Side-chain swaps in a nanobody against DMC1

The target was the meiotic recombination protein DMC1 from Pucciniales, possibly a single domain of it: MSADSETRFFTDVDALQDLGISAQDIKKLKEGGFATVKAVLTASRRQLANIKGISETKVEKIKDSASKLSGPSFKTG

The starting nanobody, numbered sequentially along its chain, was: QVQLVESGGGLVQAGGSLRLSCAASGSISGILGRGWYRQAPGKQRELVATIPSDGKPNYADSVKGRFTISRDNAKNTVYLQMNSLKPEDTAVYYCRHLLRYGGGYVLYWGQGTQVTVSS

Folding the sequences together gives this model.
């Protein structure tokens, strides 16, 4: 682990916290096997909703927040 | 190439108020979110408040109704107005910016500013 590791850790799901996802929900995502923003983006809504304590409303917010981090996020995109 | 400079911390009596400022210097673009974290002695660093690029602020439950995050985009500055302070708000407060960088994103931290609330 070197100085470059800090930049690469920014793919970590923790970045969603800055977009309004609670620390508890981020912990639940990690425990459910969704430790990166990419994993959250590729997961289905049902997969995320199966996580204990993650409601469908939270899934909507989580997916929306993750899409904002995936590079150019265009309306048609 | 972004430096975050925090100010406004200090010692205040319970019930009092403080306003923290976080000014960003250097080239700043691609802002995804800005916010404040805090770390009390012996505790984990926790989110206090964040304001994403859409402008809809989010708060930790422990500060809702007492703290207000705001921004001045022309000055690349984010603020935290802290009212009705309690001894349990005592912590080092850190500014954090989430910026788009390359094909992903990067996090920048400020140096931290001490807030001490005496009973």
């Amino acid at each position: 682990m070197s100085a470059d590791s800090e930049t690469r850790f920014f793919t970590d799901v923790d970045a969603l916290q800055d977009l309004g996802i609670s620390a508890q929900d981020i912990k639940k995502l990690k425990e459910g096997g969704f430790a990166t923003v990419k994993a959250v983006l590729t997961a289905s809504r049902r997969q995320l909703a199966n996580i204990k304590g993650i409601s469908e409303t939270k899934v909507e917010k989580i997916k929306d927040s993750a899409s904002k981090l995936s590079g150019p996020s265009f309306k048609t995109g | 190439q972004v430096q975050l400079v925090e100010s406004g911390g200090g010692l205040v009596q319970a019930g009092g108020s403080l306003r923290l400022s976080c000014a960003a210097s250097g080239s700043i673009s691609g802002i995804l979110g800005r916010g404040w974290y805090r770390q009390a002695p012996g505790k984990q660093r926790e989110l206090v408040a964040t304001i994403p690029s859409d402008g809809k602020p989010n708060y930790a439950d422990s500060v809702k109704g007492r703290f207000t995050i705001s921004r001045d985009n022309a000055k690349n500055t984010v603020y935290l107005q802290m009212n009705s302070l309690k001894p349990e708000d005592t912590a080092v407060y850190y500014c954090r910016h989430l910026l788009r960088y390359g094909g992903g994103y990067v996090l920048y931290w400020g140096q931290g500013t001490q807030v001490t609330v005496s009973s």

All structures and effects on binding were computed, and none was measured.

Round 1 made the binder swaps L32A, P52I and R100Q. With these present, the predicted hold loosened greatly against the starting design, which remained the reference. Binder L32 and P52 had rested on target L69 and L19, while R100 had hydrogen-bonded to the backbone of target K68. The variant could not be placed reliably, so its new contacts were unknown.

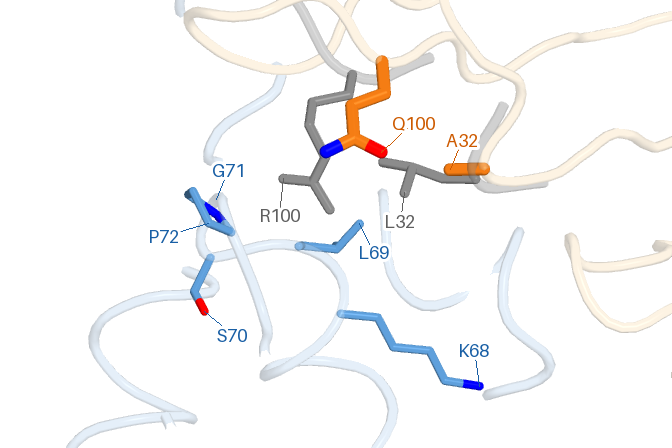
R100Q and L32A overlaid on the reference pose near target K68 to P72, with old side chains gray, new ones orange and target residues blue. These views use one predicted model apiece and draw its polar contacts as dashes; the text counts only contacts that most of the models share.

In round 2, the sequence containing T50Y, L98G and L107T was predicted to bind more loosely. Binder T50 had hydrogen-bonded to the backbone of target D18, L98 had touched target D18, L19 and L69, and L107 had met target F10. No dependable pose emerged, but crowding by tyrosine and the loss of two leucine side chains were plausible costs.

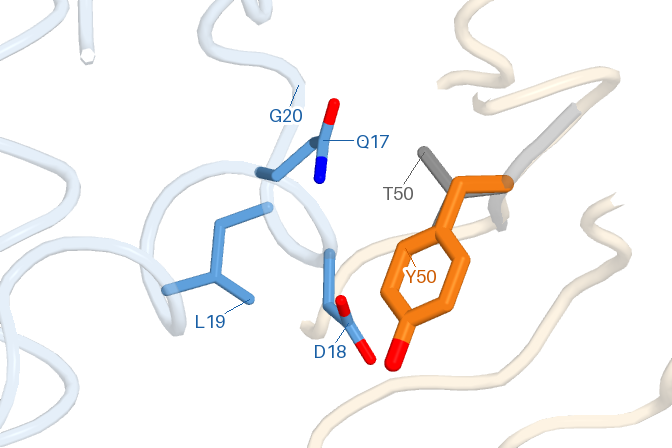
T50Y overlaid on the reference pose beside target Q17 to G20.

Round 3 brought N58F, Y101K and Y105F, which made the modelled binder stickier and gave a new reference. F58 lay against target G20 as asparagine had, perhaps benefiting because glycine leaves its backbone open to a flat ring. Lacking the hydroxyl, F105 lost the hydrogen bonds to the backbone of target F10, T11 and D12 but stayed against T11, A15 and L69. Binder position 101 had no stable contact either way. No single swap could be credited.

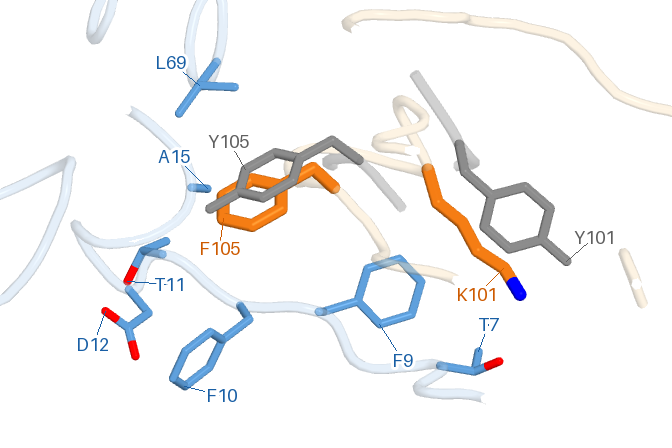
Y105F and Y101K with target T7, F9 to D12, A15 and L69.

For round 4, with G33R, P52Y, R100Q and L107Y, binding was expected to fall steeply. Binder G33 had grazed target D18 and P52 had sat on target L19, so large replacements may not have fitted. The swaps also removed the arginine that bonded to the backbone of target K68 and L69. The resulting pose was uncertain.

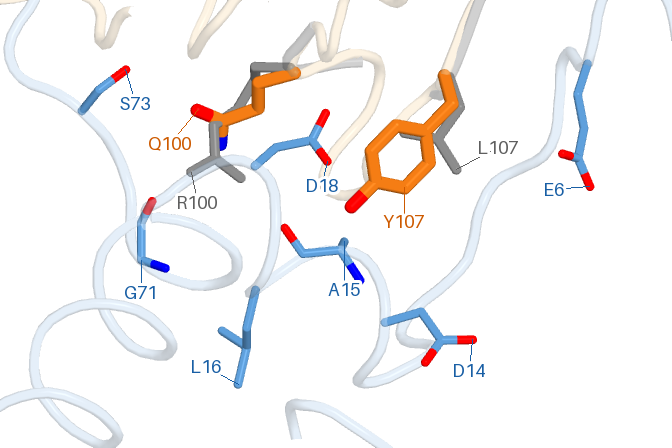
L107Y and R100Q overlaid on the reference pose near target E6, D18, G71 and S73.

Round 5 tried G33D, P52W and R100D, and predicted affinity sank far below the reference. There was no trustworthy placement, but the old contacts suggested that binder D33 would bring negative charge toward target D18, and that tryptophan would crowd target L19. Aspartate at binder position 100 also could not donate arginine's hydrogen bonds.

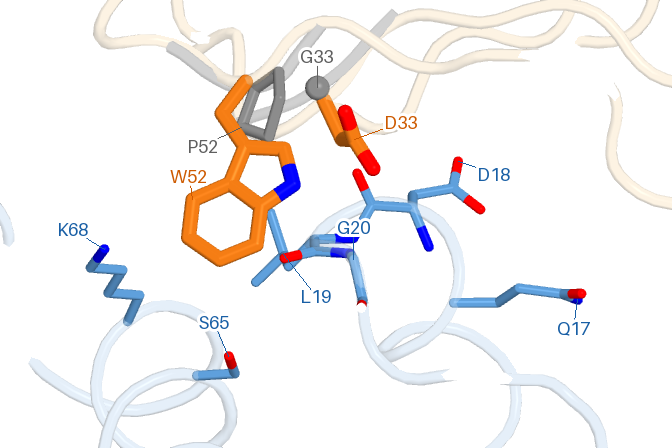
P52W and G33D overlaid on the reference pose near target Q17 to G20, S65 and K68.

With L32A, P52V and F105L in round 6, the computed hold loosened. Binder A32 touched target L69, which leucine had only grazed in the reference, and V52 kept proline's contact with target L19. L105 retained target L69 and reached V37 but left T11 and A15, suggesting that leucine covered this patch less well than a ring.

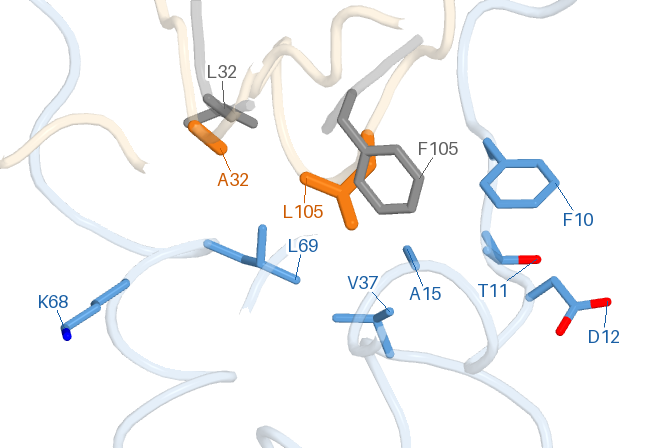
F105L and L32A with target F10 to D12, A15, V37, K68 and L69.

The round 7 sequence, containing L98F, R100G and Y108F, bound far more loosely in the prediction. Binder L98 had fitted against target D18 and L69, where a rigid ring may have been too large. Glycine removed the side chain that had bonded to the target backbone at K68 and L69, while binder Y108 had only brushed target T7. The new contacts could not be determined.

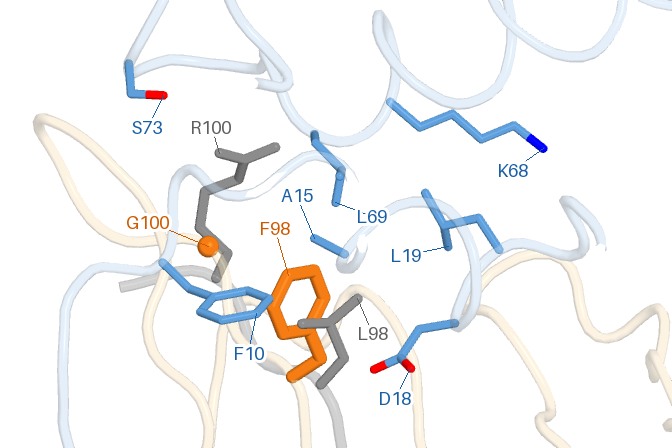
L98F and R100G near target F10, A15, D18, L19, K68 and L69.

In round 8, T50M, L98F, G103P and L107M rendered the modelled binder much less sticky. Methionine lacked the hydroxyl that suited binder T50 to the backbone of target D18, and proline could have constrained the CDR3 loop near target S70. Phenylalanine at 98 again accompanied a loss, though without a reliable pose the cause stayed open.

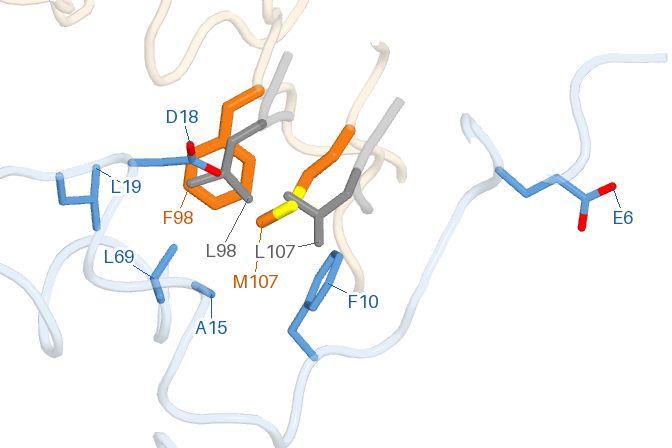
L98F and L107M near target E6, F10, A15, D18, L19 and L69.

For G102N, L107N and Y108D in round 9, binding was expected to drop sharply. Binder G102 had made no lasting contact, L107 had skimmed target E6, T7 and D18, and Y108 had skimmed target T7. These faint contacts did not explain the loss, and the variant had no clear placement.

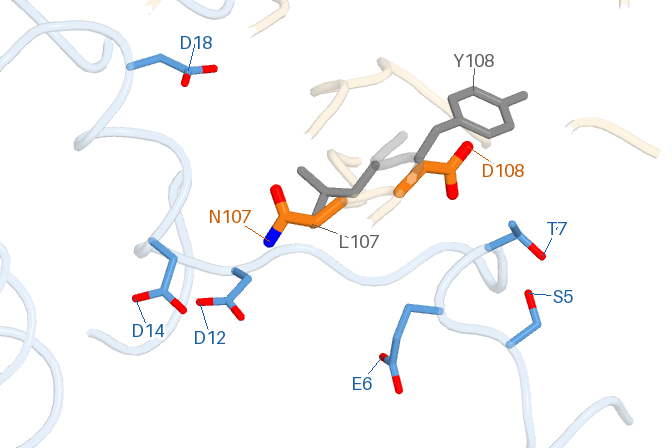
L107N and Y108D near target S5 to T7, D12, D14 and D18.

Round 10 introduced G103D, V106T and L107D, and predicted affinity rose above the reference, so all three were carried forward. The pose shifted. Where binder G103 had grazed target S70, D103 formed a hydrogen bond with target G71. This joined backbone to backbone, so any help from aspartate was probably indirect, through loop shape. T106 lost valine's contact with target T7, D107 had no steady partner, and binder R96 now pressed against target D18.

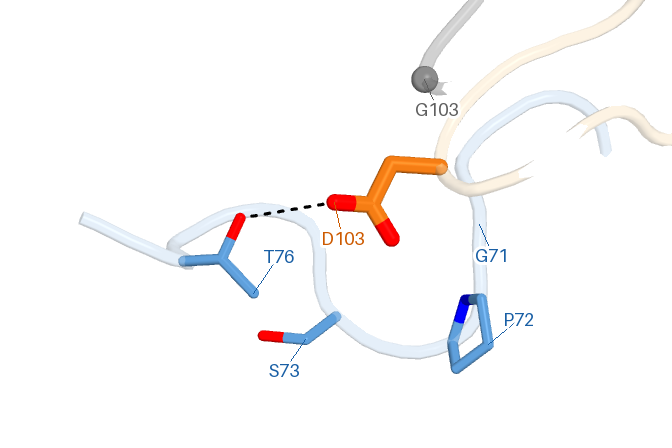
G103D with target G71, P72, S73 and T76.

Round 11 restored three starting residues through F58N, D103G and D107L, and the predicted hold loosened greatly. N58 still met target G20 and L107 brushed target T7 and D18, but G103 lost the bond to target G71. In the shifted pose, binder T50 also lost its bond to the backbone of target D18. Extra packing by binder L98 and F105 apparently did not compensate.

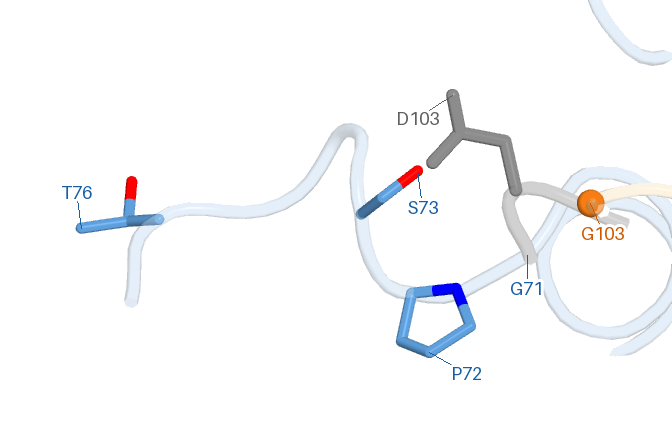
D103G with target G71, P72, S73 and T76.

In round 12, the sequence containing P52V, F58S and L98K was computed to bind far more loosely. V52 stayed on target L19, but S58 hardly reached target G20. K98 formed a salt bridge with target D18 and touched L69, giving up leucine's contact with A15. As the pose moved, binder F105 also left target A15, and binder D107 approached the like charge of target D18. Lost packing and repulsion may have outweighed the new bridge.

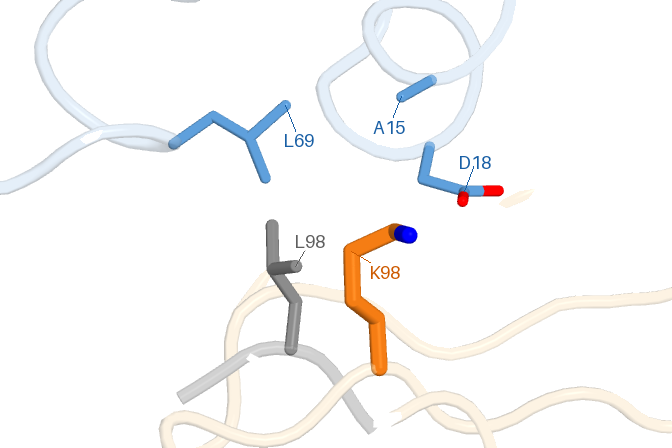
L98K with target A15, D18 and L69.

Round 13 combined P52S, L98N and F105W, leaving the modelled binder much less sticky. Small polar side chains replaced the nonpolar ones that had covered target L19 and A15. Tryptophan may also have overfilled the space that binder F105 occupied among target D12, A15, V37 and L69. The pose was too uncertain to check either idea.

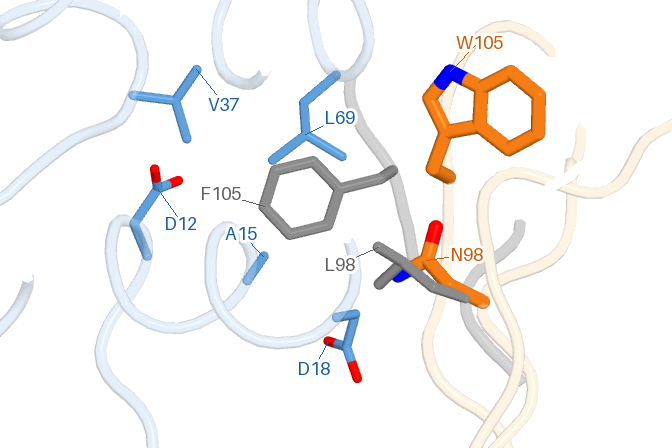
F105W and L98N overlaid on the reference pose near target D12, A15, D18, V37 and L69.

For L32M, T50V and G104S in round 14, binding was expected to fall a long way. Binder L32 and, more lightly, G104 had touched target L69. Valine resembles threonine in shape but has no hydroxyl, so losing the bond from binder T50 to the backbone of target D18 was a possible cause. No credible pose was available to confirm it.

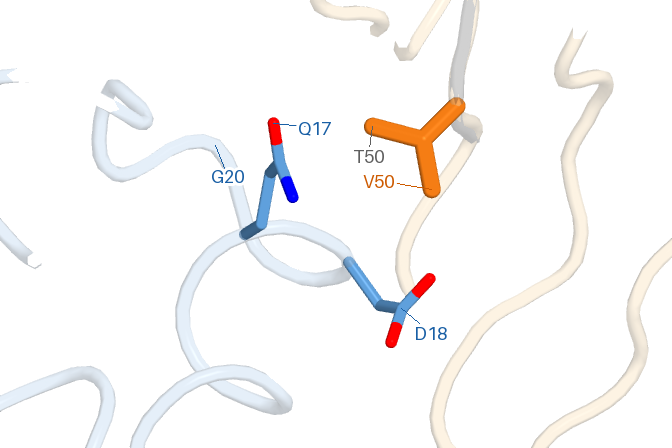
T50V overlaid on the reference pose beside target Q17, D18 and G20.

Round 15 made G33A, K56Y, R96K and K101Y, and predicted affinity climbed, making this variant the reference. Previously without steady contacts, binder position 33 now set a methyl group against target D18, and position 101 laid a ring against target T7 and F9. K96 kept arginine's salt bridge to target D18 but left F10, and position 56 still had no stable partner. In the altered pose, binder L98 reached target F10 and binder F105 made a backbone hydrogen bond with it, while R100 lost its bond to target K68. The added nonpolar contact plausibly helped, although no swap was isolated.

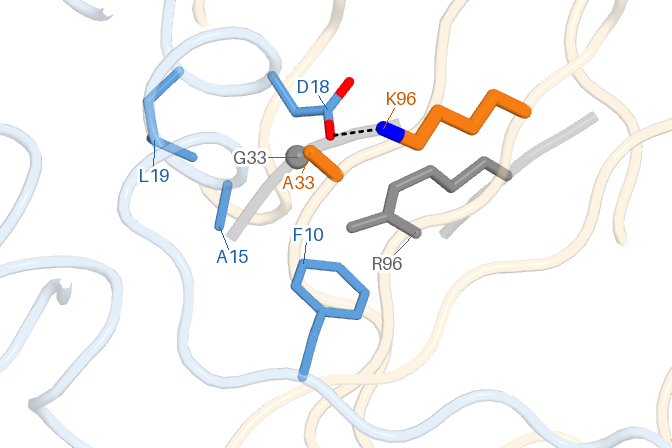
R96K and G33A with target F10, A15, D18 and L19.

With D54Y, F58Y, Y101M and D107Y in round 16, the predicted hold loosened greatly. Binder D54 and D107 had formed salt bridges with target K68 and R8, respectively, and neutral tyrosines abolished both, a likely cost. M101 kept target T7 but lost F9, while Y58 touched target S22 as well as G20. The pose shifted, gaining bonds to the backbone of target K68 and G71 but losing the one to F10, and binder L98 left target F10 and A15.

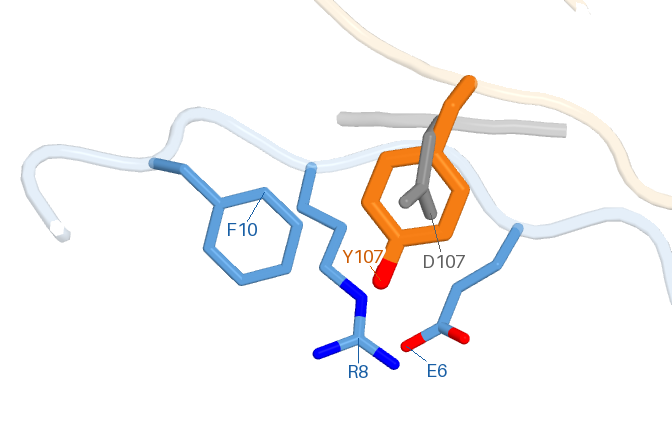
D107Y with target E6, R8 and F10.

The best design was therefore that of round 15, carrying G33A, K56Y, N58F, R96K, G103D, Y105F, V106T and L107D. It was predicted to bind far better than the start, with moderate confidence in its interface.

Its sequence was: QVQLVESGGGLVQAGGSLRLSCAASGSISGILARGWYRQAPGKQRELVATIPSDGYPFYADSVKGRFTISRDNAKNTVYLQMNSLKPEDTAVYYCKHLLRYGDGFTDYWGQGTQVTVSS

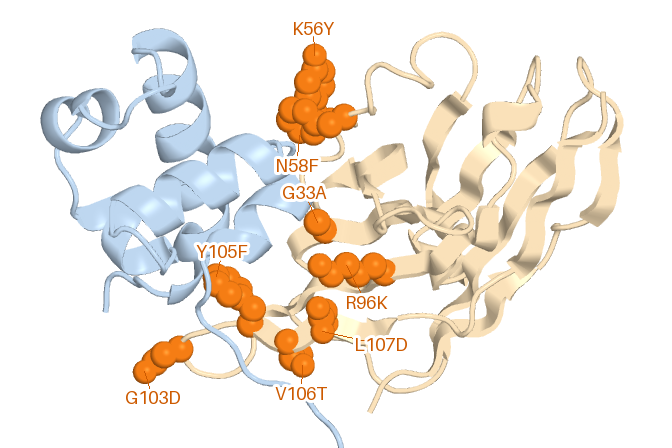
The whole final complex, with the target pale blue, the binder pale orange and side chains that differ from the start as orange spheres.

Although swaps were only tested in groups, the predictions favored a binder that surrounded target D18 with a positive side chain at 96, hydrogen bonds from Y37 and T50, and compact packing from A33 and L98. They favored nonpolar cover nearby: binder L32 on target L69, L47 on target Q17, P52 on target L19, F58 on target G20, and F105 across target F10, T11, A15, V37 and L69. Around these, the preferred design set binder Y101 against target T7 and F9, R100 against the backbone of target L69, and aspartates at 54 and 107 opposite target K68 and R8.

The predictions disfavored combinations that put bulky or charged residues at binder position 33, replaced T50, P52, L98 or R100, exchanged F105 for leucine or tryptophan, or removed the aspartates facing the target's positive charges.